# Tuning a nanobody against acylphosphatase

The target is acylphosphatase, a small enzyme that hydrolyses acyl phosphates.

Target sequence: MERVTAVARGRVQGVGYRYYVSECAHATGIHGWVKNEPDGTVRIVAESSPAALDDFIRLAHARNDPVIRVDEITVEKGQATGEFHGFRVSW

Starting nanobody: QLQLVESGGGLVQAGGSLRLSCTASGSTGSMGWFRQGPGKEREFVAVIFARNGDTYYVDSVKGRFTISRDNAKNTLYLQMNSLKSEDTAVYYCAAIVRLPDDVYTYWGKGTRVTVSS

The predicted pose of the binder on its target:
């Protein structure tokens, strides 16, 4: 069980990206949250196995989306706390 | 409100095959299968994404299980081949639904699969 804190940059606010990320998390069993940041980025905190987190981050790039454009995702890994029991779109 | 009805579970010998079905009562987004073995937590098995039809599997079932979907029948399938005793579990259908306030997972009641030696 690991924790990932990720920051997505690009055309990621106002385009449905937070809901797309939440769908990816629900589909792969990832727990955590996603929110918009004031600087125009989107922050993701996720906990799961390393393999599931790798798949989740790959999905979070939203490749081939006509509206969402993710230019970069910066990922920091850490120790999981086990505090999350679902995945939420946060403010 | 959204209801998911699984079928196709049963008793099968190791090495055998089984096909699970899940019919949804309404519109869904992505759909998947999870399972819960005896004394274990529910775990991800497979998902098929609505946006592009991509599929993903947990490593332990890759090459043996195939997820598919018939949108006209609103039905999700899991073809399980080369079954092993460790595949014994209650299999749950999951539908991922986007609502205005958040994304939610809806669960079926499950269908039991028992793999005997």
């Amino acid at each position: 069980m690991e924790r990932v804190t990720a920051v997505a940059r690009g055309r990621v606010q106002g385009v449905g990206y937070r809901y797309y990320v939440s769908e990816c998390a629900h589909a792969t069993g990832i727990h955590g949250w996603v929110k918009n940041e004031p600087d125009g980025t989107v922050r993701i905190v996720a906990e799961s196995s390393p393999a599931a987190l790798d798949d989740f981050i790959r999905l979070a790039h939203a490749r081939n989306d006509p509206v969402i454009r993710v230019d970069e995702i910066t990922v920091e890994k850490g120790q999981a706390t086990g505090e999350f029991h679902g995945f939420r779109v946060s403010w | 409100q959204l209801q998911l009805v699984e079928s196709g579970g049963g008793l099968v010998q190791a090495g055998g095959s089984l096909r699970l079905s899940c019919t949804a009562s309404g519109s869904t987004g992505s759909m998947g299968w999870f399972r819960q073995g005896p004394g274990k937590e529910r775990e991800f098995v497979a998902v098929i994404f609505a946006r592009n039809g991509d599929t993903y599997y947990v490593d332990s079932v890759k090459g043996r299980f195939t997820i598919s979907r018939d949108n006209a029948k609103n039905t999700l399938y899991l073809q399980m081949n080369s079954l092993k005793s460790e595949d014994t579990a209650v299999y749950y259908c999951a539908a991922i639904v986007r609502l205005p306030d958040d994304v939610y997972t809806y669960w079926g009641k499950g269908t039991r699969v028992t793999v005997s030696s």

The site is largely helical, taking in target Y19, Y20, S22, E23, H26, A27 and T28 along one stretch and D55, R58 and L59 along another, with loops at its edges. Every structure and binding effect here is a computed prediction, and nothing has been measured. Substitutions are always in the binder, and the residues they contact are the target's.

## R98->L, D102->N and Y104->F

Q: Binder R98 rests on target Y19, while D102 and Y104 only graze the site. May I ask whether R98->L, D102->N and Y104->F are bad news for binding?

A: Yes, very bad news in the prediction, which finds no reliable binding position. Losing arginine against an aromatic ring may matter, but the three effects cannot be separated.

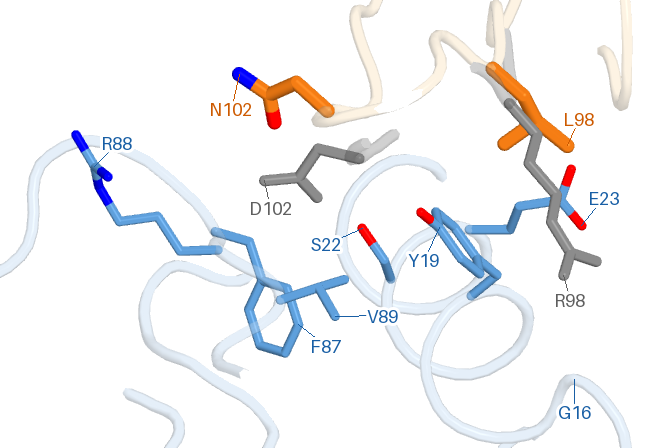
R98->L and D102->N near target Y19, S22 and V89, with old side chains gray, new ones orange and target residues blue. Dashes in these pictures mark polar contacts in a single prediction; the text follows the consensus of the predictions, so the two can differ.

## L99->G, D102->G and V103->Y

Q: Binder L99 and D102 brush target Y19, and V103 lies against S22 and H26. Hypothetically, would L99->G, D102->G and V103->Y make binding worse or better?

A: Better, as modelled, and all three carry forward. Y103 keeps the backbone hydrogen bond to target H26 and extends its packing to Y19 and E23, while the glycines touch little. Binder D54 gains a hydrogen bond to target N64, and binder I96 leaves target E23. The broad ring plausibly covers the helix better, though the glycines may contribute.

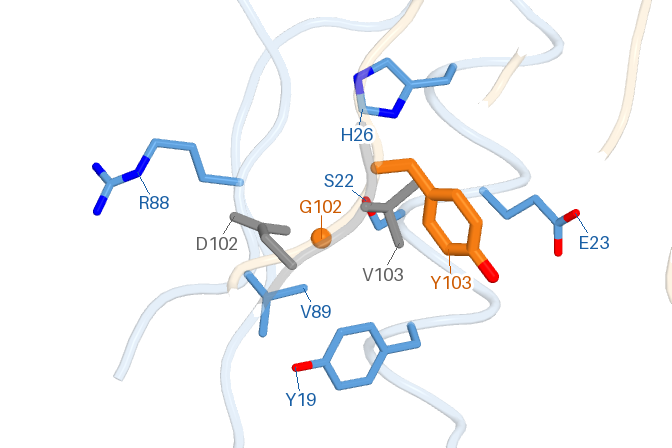
V103->Y and D102->G beside target Y19, S22, E23 and H26.

## D54->S, I96->R and Y103->N

Q: Binder D54 bonds to target N64, I96 sits against H26 and A27, and Y103 spans the helix. Do D54->S, I96->R and Y103->N make a weaker binder?

A: Yes, far weaker by prediction, with no dependable pose. Arginine may crowd a snug spot while asparagine covers too little.

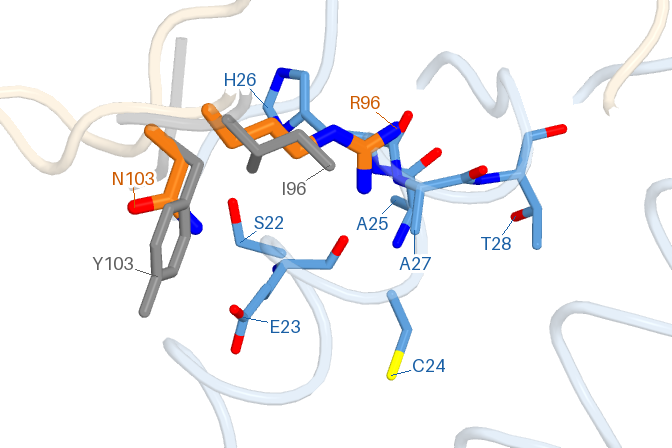
Y103->N and I96->R, overlaid on the earlier pose near target E23, H26 and A27.

## S30->R, R51->Y and T105->L

Q: Binder S30 hydrogen-bonds to target E23, R51 pairs with E23 and leans on Y20, and T105 skims H26. Could you tell me whether the S30->R, R51->Y, T105->L mutant is expected to keep, gain or lose binding?

A: It is expected to lose a great deal, and its placement is uncertain. Replacing both polar partners of target E23 is a possible cause.

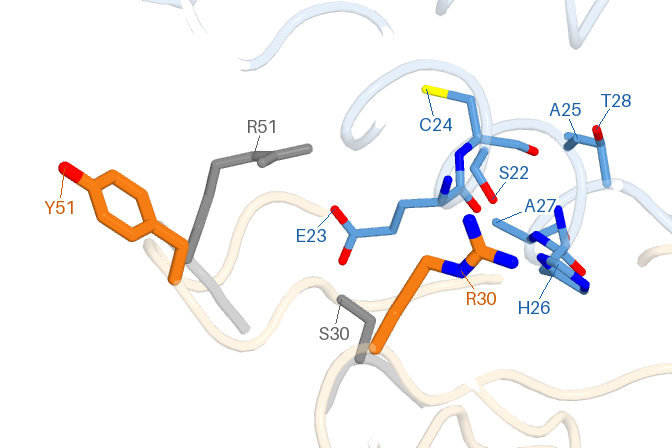
R51->Y and S30->R, overlaid on the earlier pose near target E23 and H26.

## S30->R

Q: Binder S30 offers its hydroxyl to target E23. Does the mutant with only S30->R bind less well than the running best?

A: Yes, much less well in the model, and no convincing complex forms. Arginine complements glutamate in charge, but is probably too large for this position.

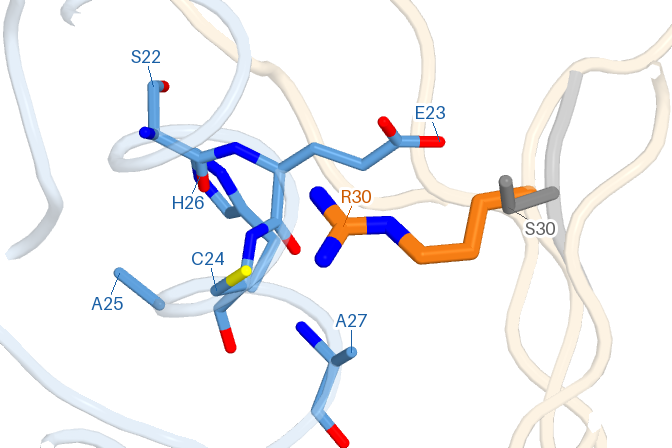
S30->R, overlaid on the earlier pose near target E23.

## D54->L, I96->H and T105->S

Q: Binder D54 bonds to target N64, I96 meets H26 and A27, and T105 grazes H26. Might I ask whether D54->L, I96->H and T105->S are bad news?

A: Yes, predicted binding falls sharply, leaving no trustworthy pose. Leucine's side chain cannot hydrogen-bond, and histidine may fit poorly in isoleucine's place, but neither is tested alone.

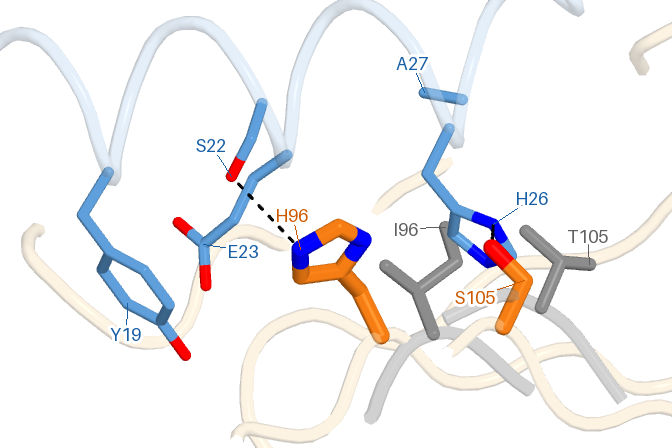
I96->H and T105->S near target H26 and A27.

## D54->S and Y56->K

Q: Binder D54 bonds to target N64, while Y56 lies across D55, R58 and L59, hydrogen-bonding to the first two. Would D54->S with Y56->K make binding worse or better?

A: Far worse, as computed, with the pose unresolved. Lysine gives up the ring and may be repelled by target R58, though the serine could share the blame.

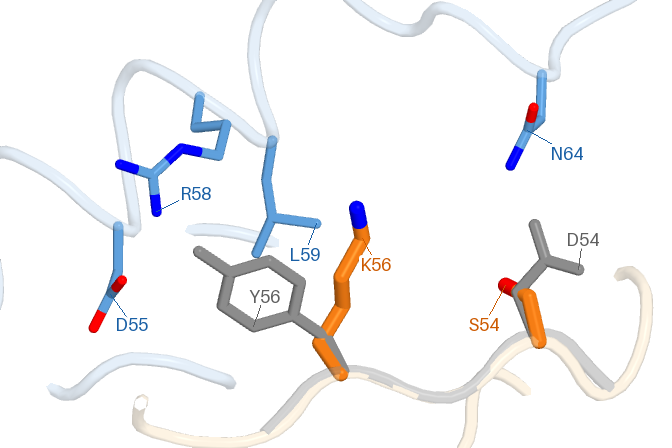
Y56->K and D54->S, overlaid on the earlier pose near target D55, R58, L59 and N64.

## S30->T

Q: Binder S30 hydrogen-bonds to target E23. Does S30->T make this a weaker binder?

A: No, predicted binding is about unchanged, so the running best stays. Threonine keeps the bond and adds packing against E23, apparently for little benefit.

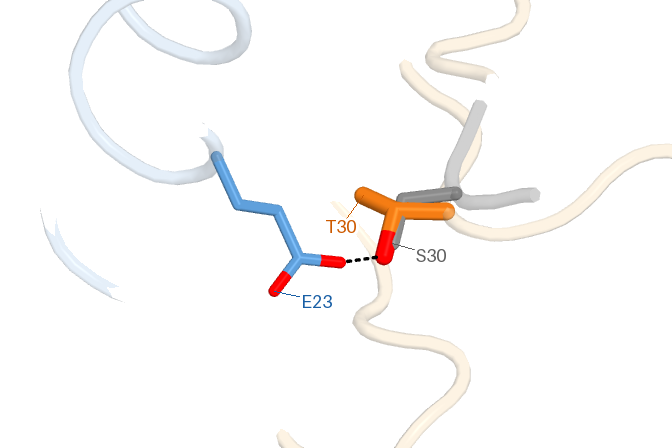
S30->T beside target E23.

## S30->T and Y56->W

Q: Binder S30 bonds to target E23, and Y56 covers D55, R58 and L59. I would be glad to hear whether S30->T with Y56->W should keep, gain or lose binding.

A: It is predicted to gain, and both substitutions join the running best. T30 still bonds to target E23. W56 keeps the hydrogen bond to target D55 and the packing against R58 and L59, but drops the bond to R58. Since S30->T alone changes little, the larger ring probably supplies the gain.

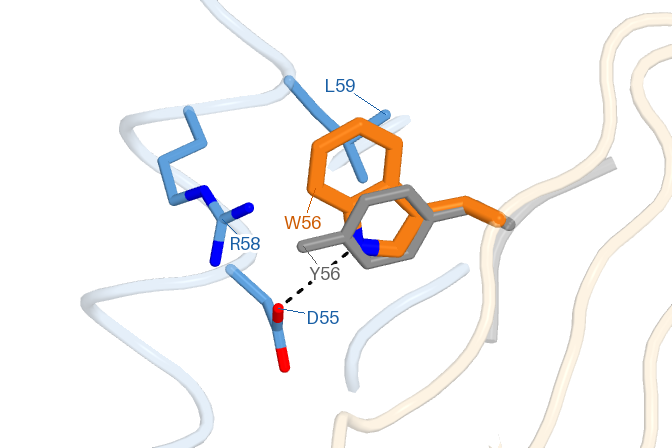
Y56->W beside target D55, R58 and L59.

## Y104->E

Q: Binder Y104 makes only glancing contact with target H26. Does the Y104->E mutant bind less well than the running best?

A: No, it is modelled to bind better, and E104 is kept. It too merely grazes H26. Elsewhere, binder W56 settles against target D55, and binder F49 leaves target C24. These contacts do not clearly explain the gain.

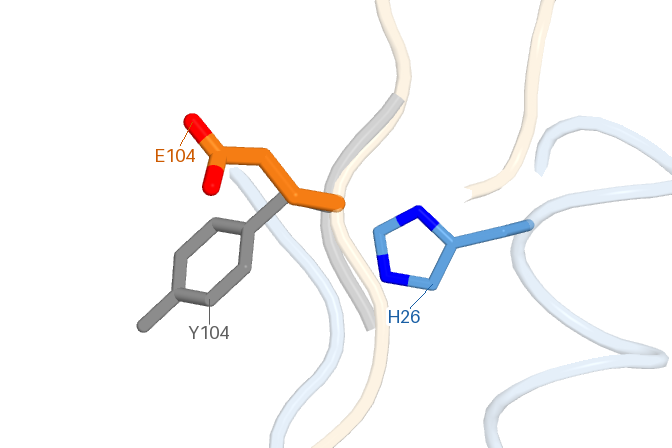
Y104->E near target H26.

## T105->P

Q: Binder T105 now hydrogen-bonds to target H26. If you don't mind my asking, is T105->P bad news for binding?

A: Yes, the predicted loss is large, and no credible pose emerges. Proline removes both the hydroxyl and the backbone NH, so it may break that bond and distort the loop.

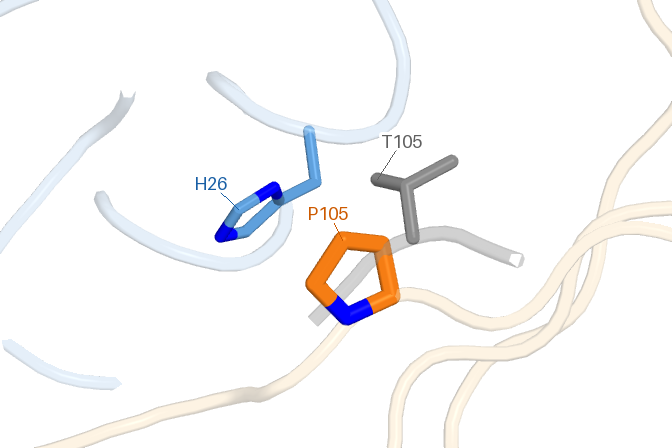
T105->P near target H26.

## T30->S, F49->L and Y103->L

Q: Binder T30 bonds to target E23, F49 presses on E23, A27 and L59, and Y103 covers Y19, S22, E23 and H26. Would T30->S, F49->L and Y103->L make binding worse or better?

A: Much worse, by prediction. S30 holds its bond, but L49 shifts to target Y20, and L103 loses Y19. Binder P100 also loses its backbone bond to Y19, although binder R51 picks up target V15 and I68. Serine and threonine behave alike at binder position 30 in the earlier comparison, so the missing rings are the likelier cause.

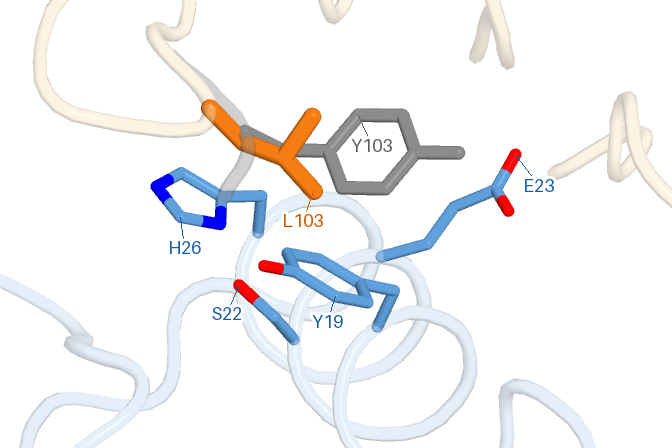
Y103->L beside target Y19, S22, E23 and H26.

## G102->D and Y103->V

Q: Binder G102 hardly meets the target, while Y103 lies along the helix with backbone bonds to S22 and H26. Do G102->D and Y103->V make a weaker binder?

A: Yes, far weaker in the model. D102 gains hydrogen bonds to target S22 and the V89 backbone, but V103 retains only packing against S22 and H26. Binder F34 loses target T28 and G29, and binder F49 trades target A27 for C24. The new bonds seemingly cannot make up for the tyrosine.

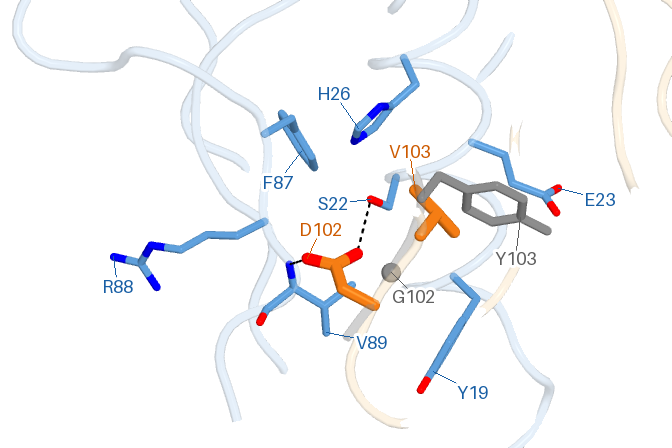
Y103->V and G102->D near target S22, H26, R88 and V89.

## T30->I, R51->E and Y103->F

Q: Binder T30 bonds to target E23, R51 forms salt bridges with E23 and D65, and Y103 covers the helix. Would you tell me whether T30->I, R51->E and Y103->F should keep, gain or lose binding?

A: A heavy loss is expected, with no settled pose. Glutamate facing two acidic residues suggests repulsion, and isoleucine lacks threonine's hydroxyl. Phenylalanine's own effect remains unknown.

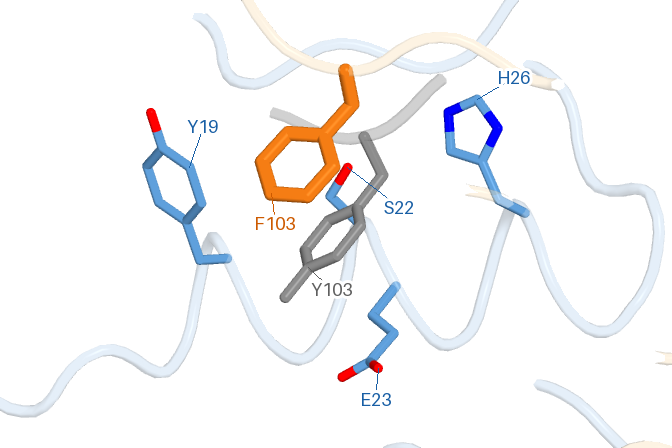
Y103->F, overlaid on the earlier pose near target Y19, S22, E23 and H26.

## F49->I, R98->K and P100->E

Q: Binder F49 contacts target E23, A27 and L59, while R98 and the P100 backbone hold Y19. Does the F49->I, R98->K, P100->E mutant bind less well than the running best?

A: Yes, far less well as computed, and it cannot be placed reliably. The substitutions may disturb two patches at once.

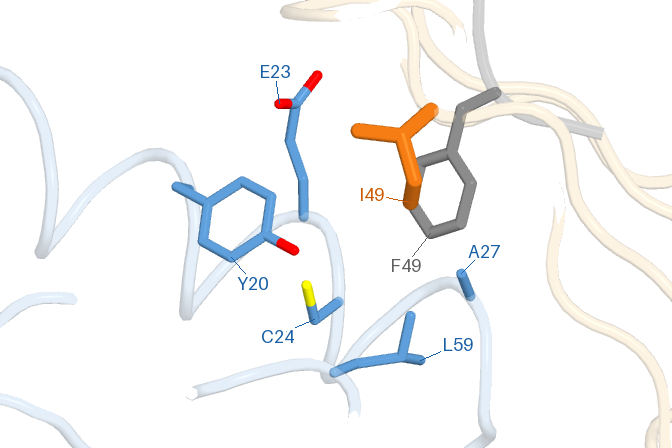
F49->I near target E23, A27 and L59.

## F49->K, I96->N and D101->W

Q: Binder F49 and I96 both touch target A27, and D101 skirts Y19 and V89. May I ask whether F49->K, I96->N and D101->W are bad news?

A: Yes, very bad for predicted binding, with no clear docking position. Polar side chains probably suit the nonpolar patch around A27 poorly, and the tryptophan's part is unclear.

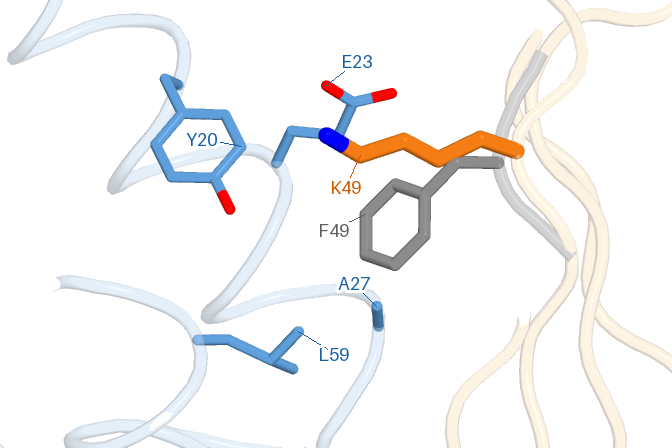
F49->K, overlaid on the earlier pose near target E23, A27 and L59.

## V47->M and T105->Q

Q: Binder V47 abuts target A27, and T105 bonds to H26. Hypothetically, would V47->M with T105->Q make binding worse or better?

A: Far worse in the prediction, which yields no firm pose. Both replacements are longer, so either might overfill a close contact.

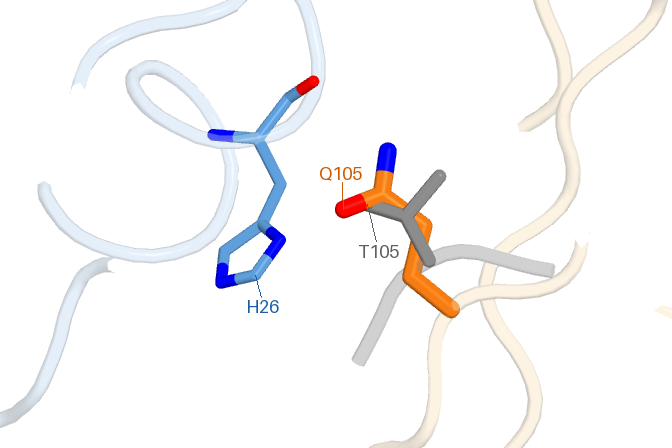
T105->Q, overlaid on the earlier pose near target H26.

## Y103->S

Q: Binder Y103 lies over target Y19, S22, E23 and H26. Does Y103->S alone make a weaker binder?

A: Yes, much weaker by prediction. Serine keeps both backbone bonds and adds a hydrogen bond to target S22, yet loses Y19 and E23. Binder F34 again leaves target T28 and G29, and binder F49 slips off target A27. This single substitution suggests that the large ring helps seat the whole interface.

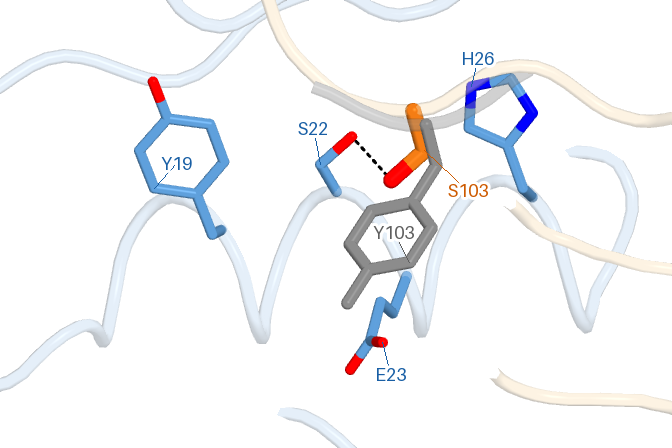
Y103->S beside target Y19, S22, E23 and H26.

## The final design and what the target wants

The overall best carries S30->T, Y56->W, L99->G, D102->G, V103->Y and Y104->E. It is predicted to bind far better than the start, with a confidently modelled interface.

Final sequence: QLQLVESGGGLVQAGGSLRLSCTASGSTGTMGWFRQGPGKEREFVAVIFARNGDTWYVDSVKGRFTISRDNAKNTLYLQMNSLKSEDTAVYYCAAIVRGPDGYETYWGKGTRVTVSS

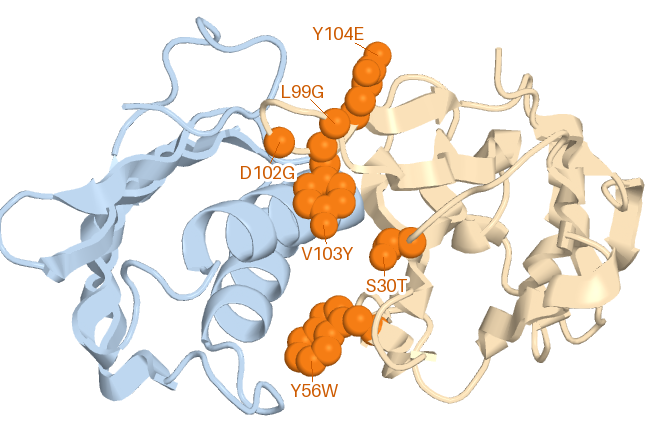
The final complex, with the target pale blue, the binder pale orange and side chains that differ from the start as orange spheres.

The predictions favor broad aromatic side chains on the helices: tyrosine at binder position 103 across target Y19, S22, E23 and H26, and tryptophan at binder position 56 over target D55, R58 and L59. Binder F34, F44, V47, F49 and I96 give target A27 nonpolar surroundings, although none is tested alone.

For polar contacts, they favor serine or threonine at binder position 30 facing target E23, and keeping binder T105 beside target H26. With less direct support, they also favor binder R51 between target E23 and D65, binder D54 beside target N64, and binder R98 and P100 at target Y19.

The clearest things to avoid in the binder are arginine at 30, proline at 105 and a small side chain at 103. The combined mutants also caution against putting like charges face to face, bringing polar groups into the nonpolar patch, and trading broad packing for an extra hydrogen bond.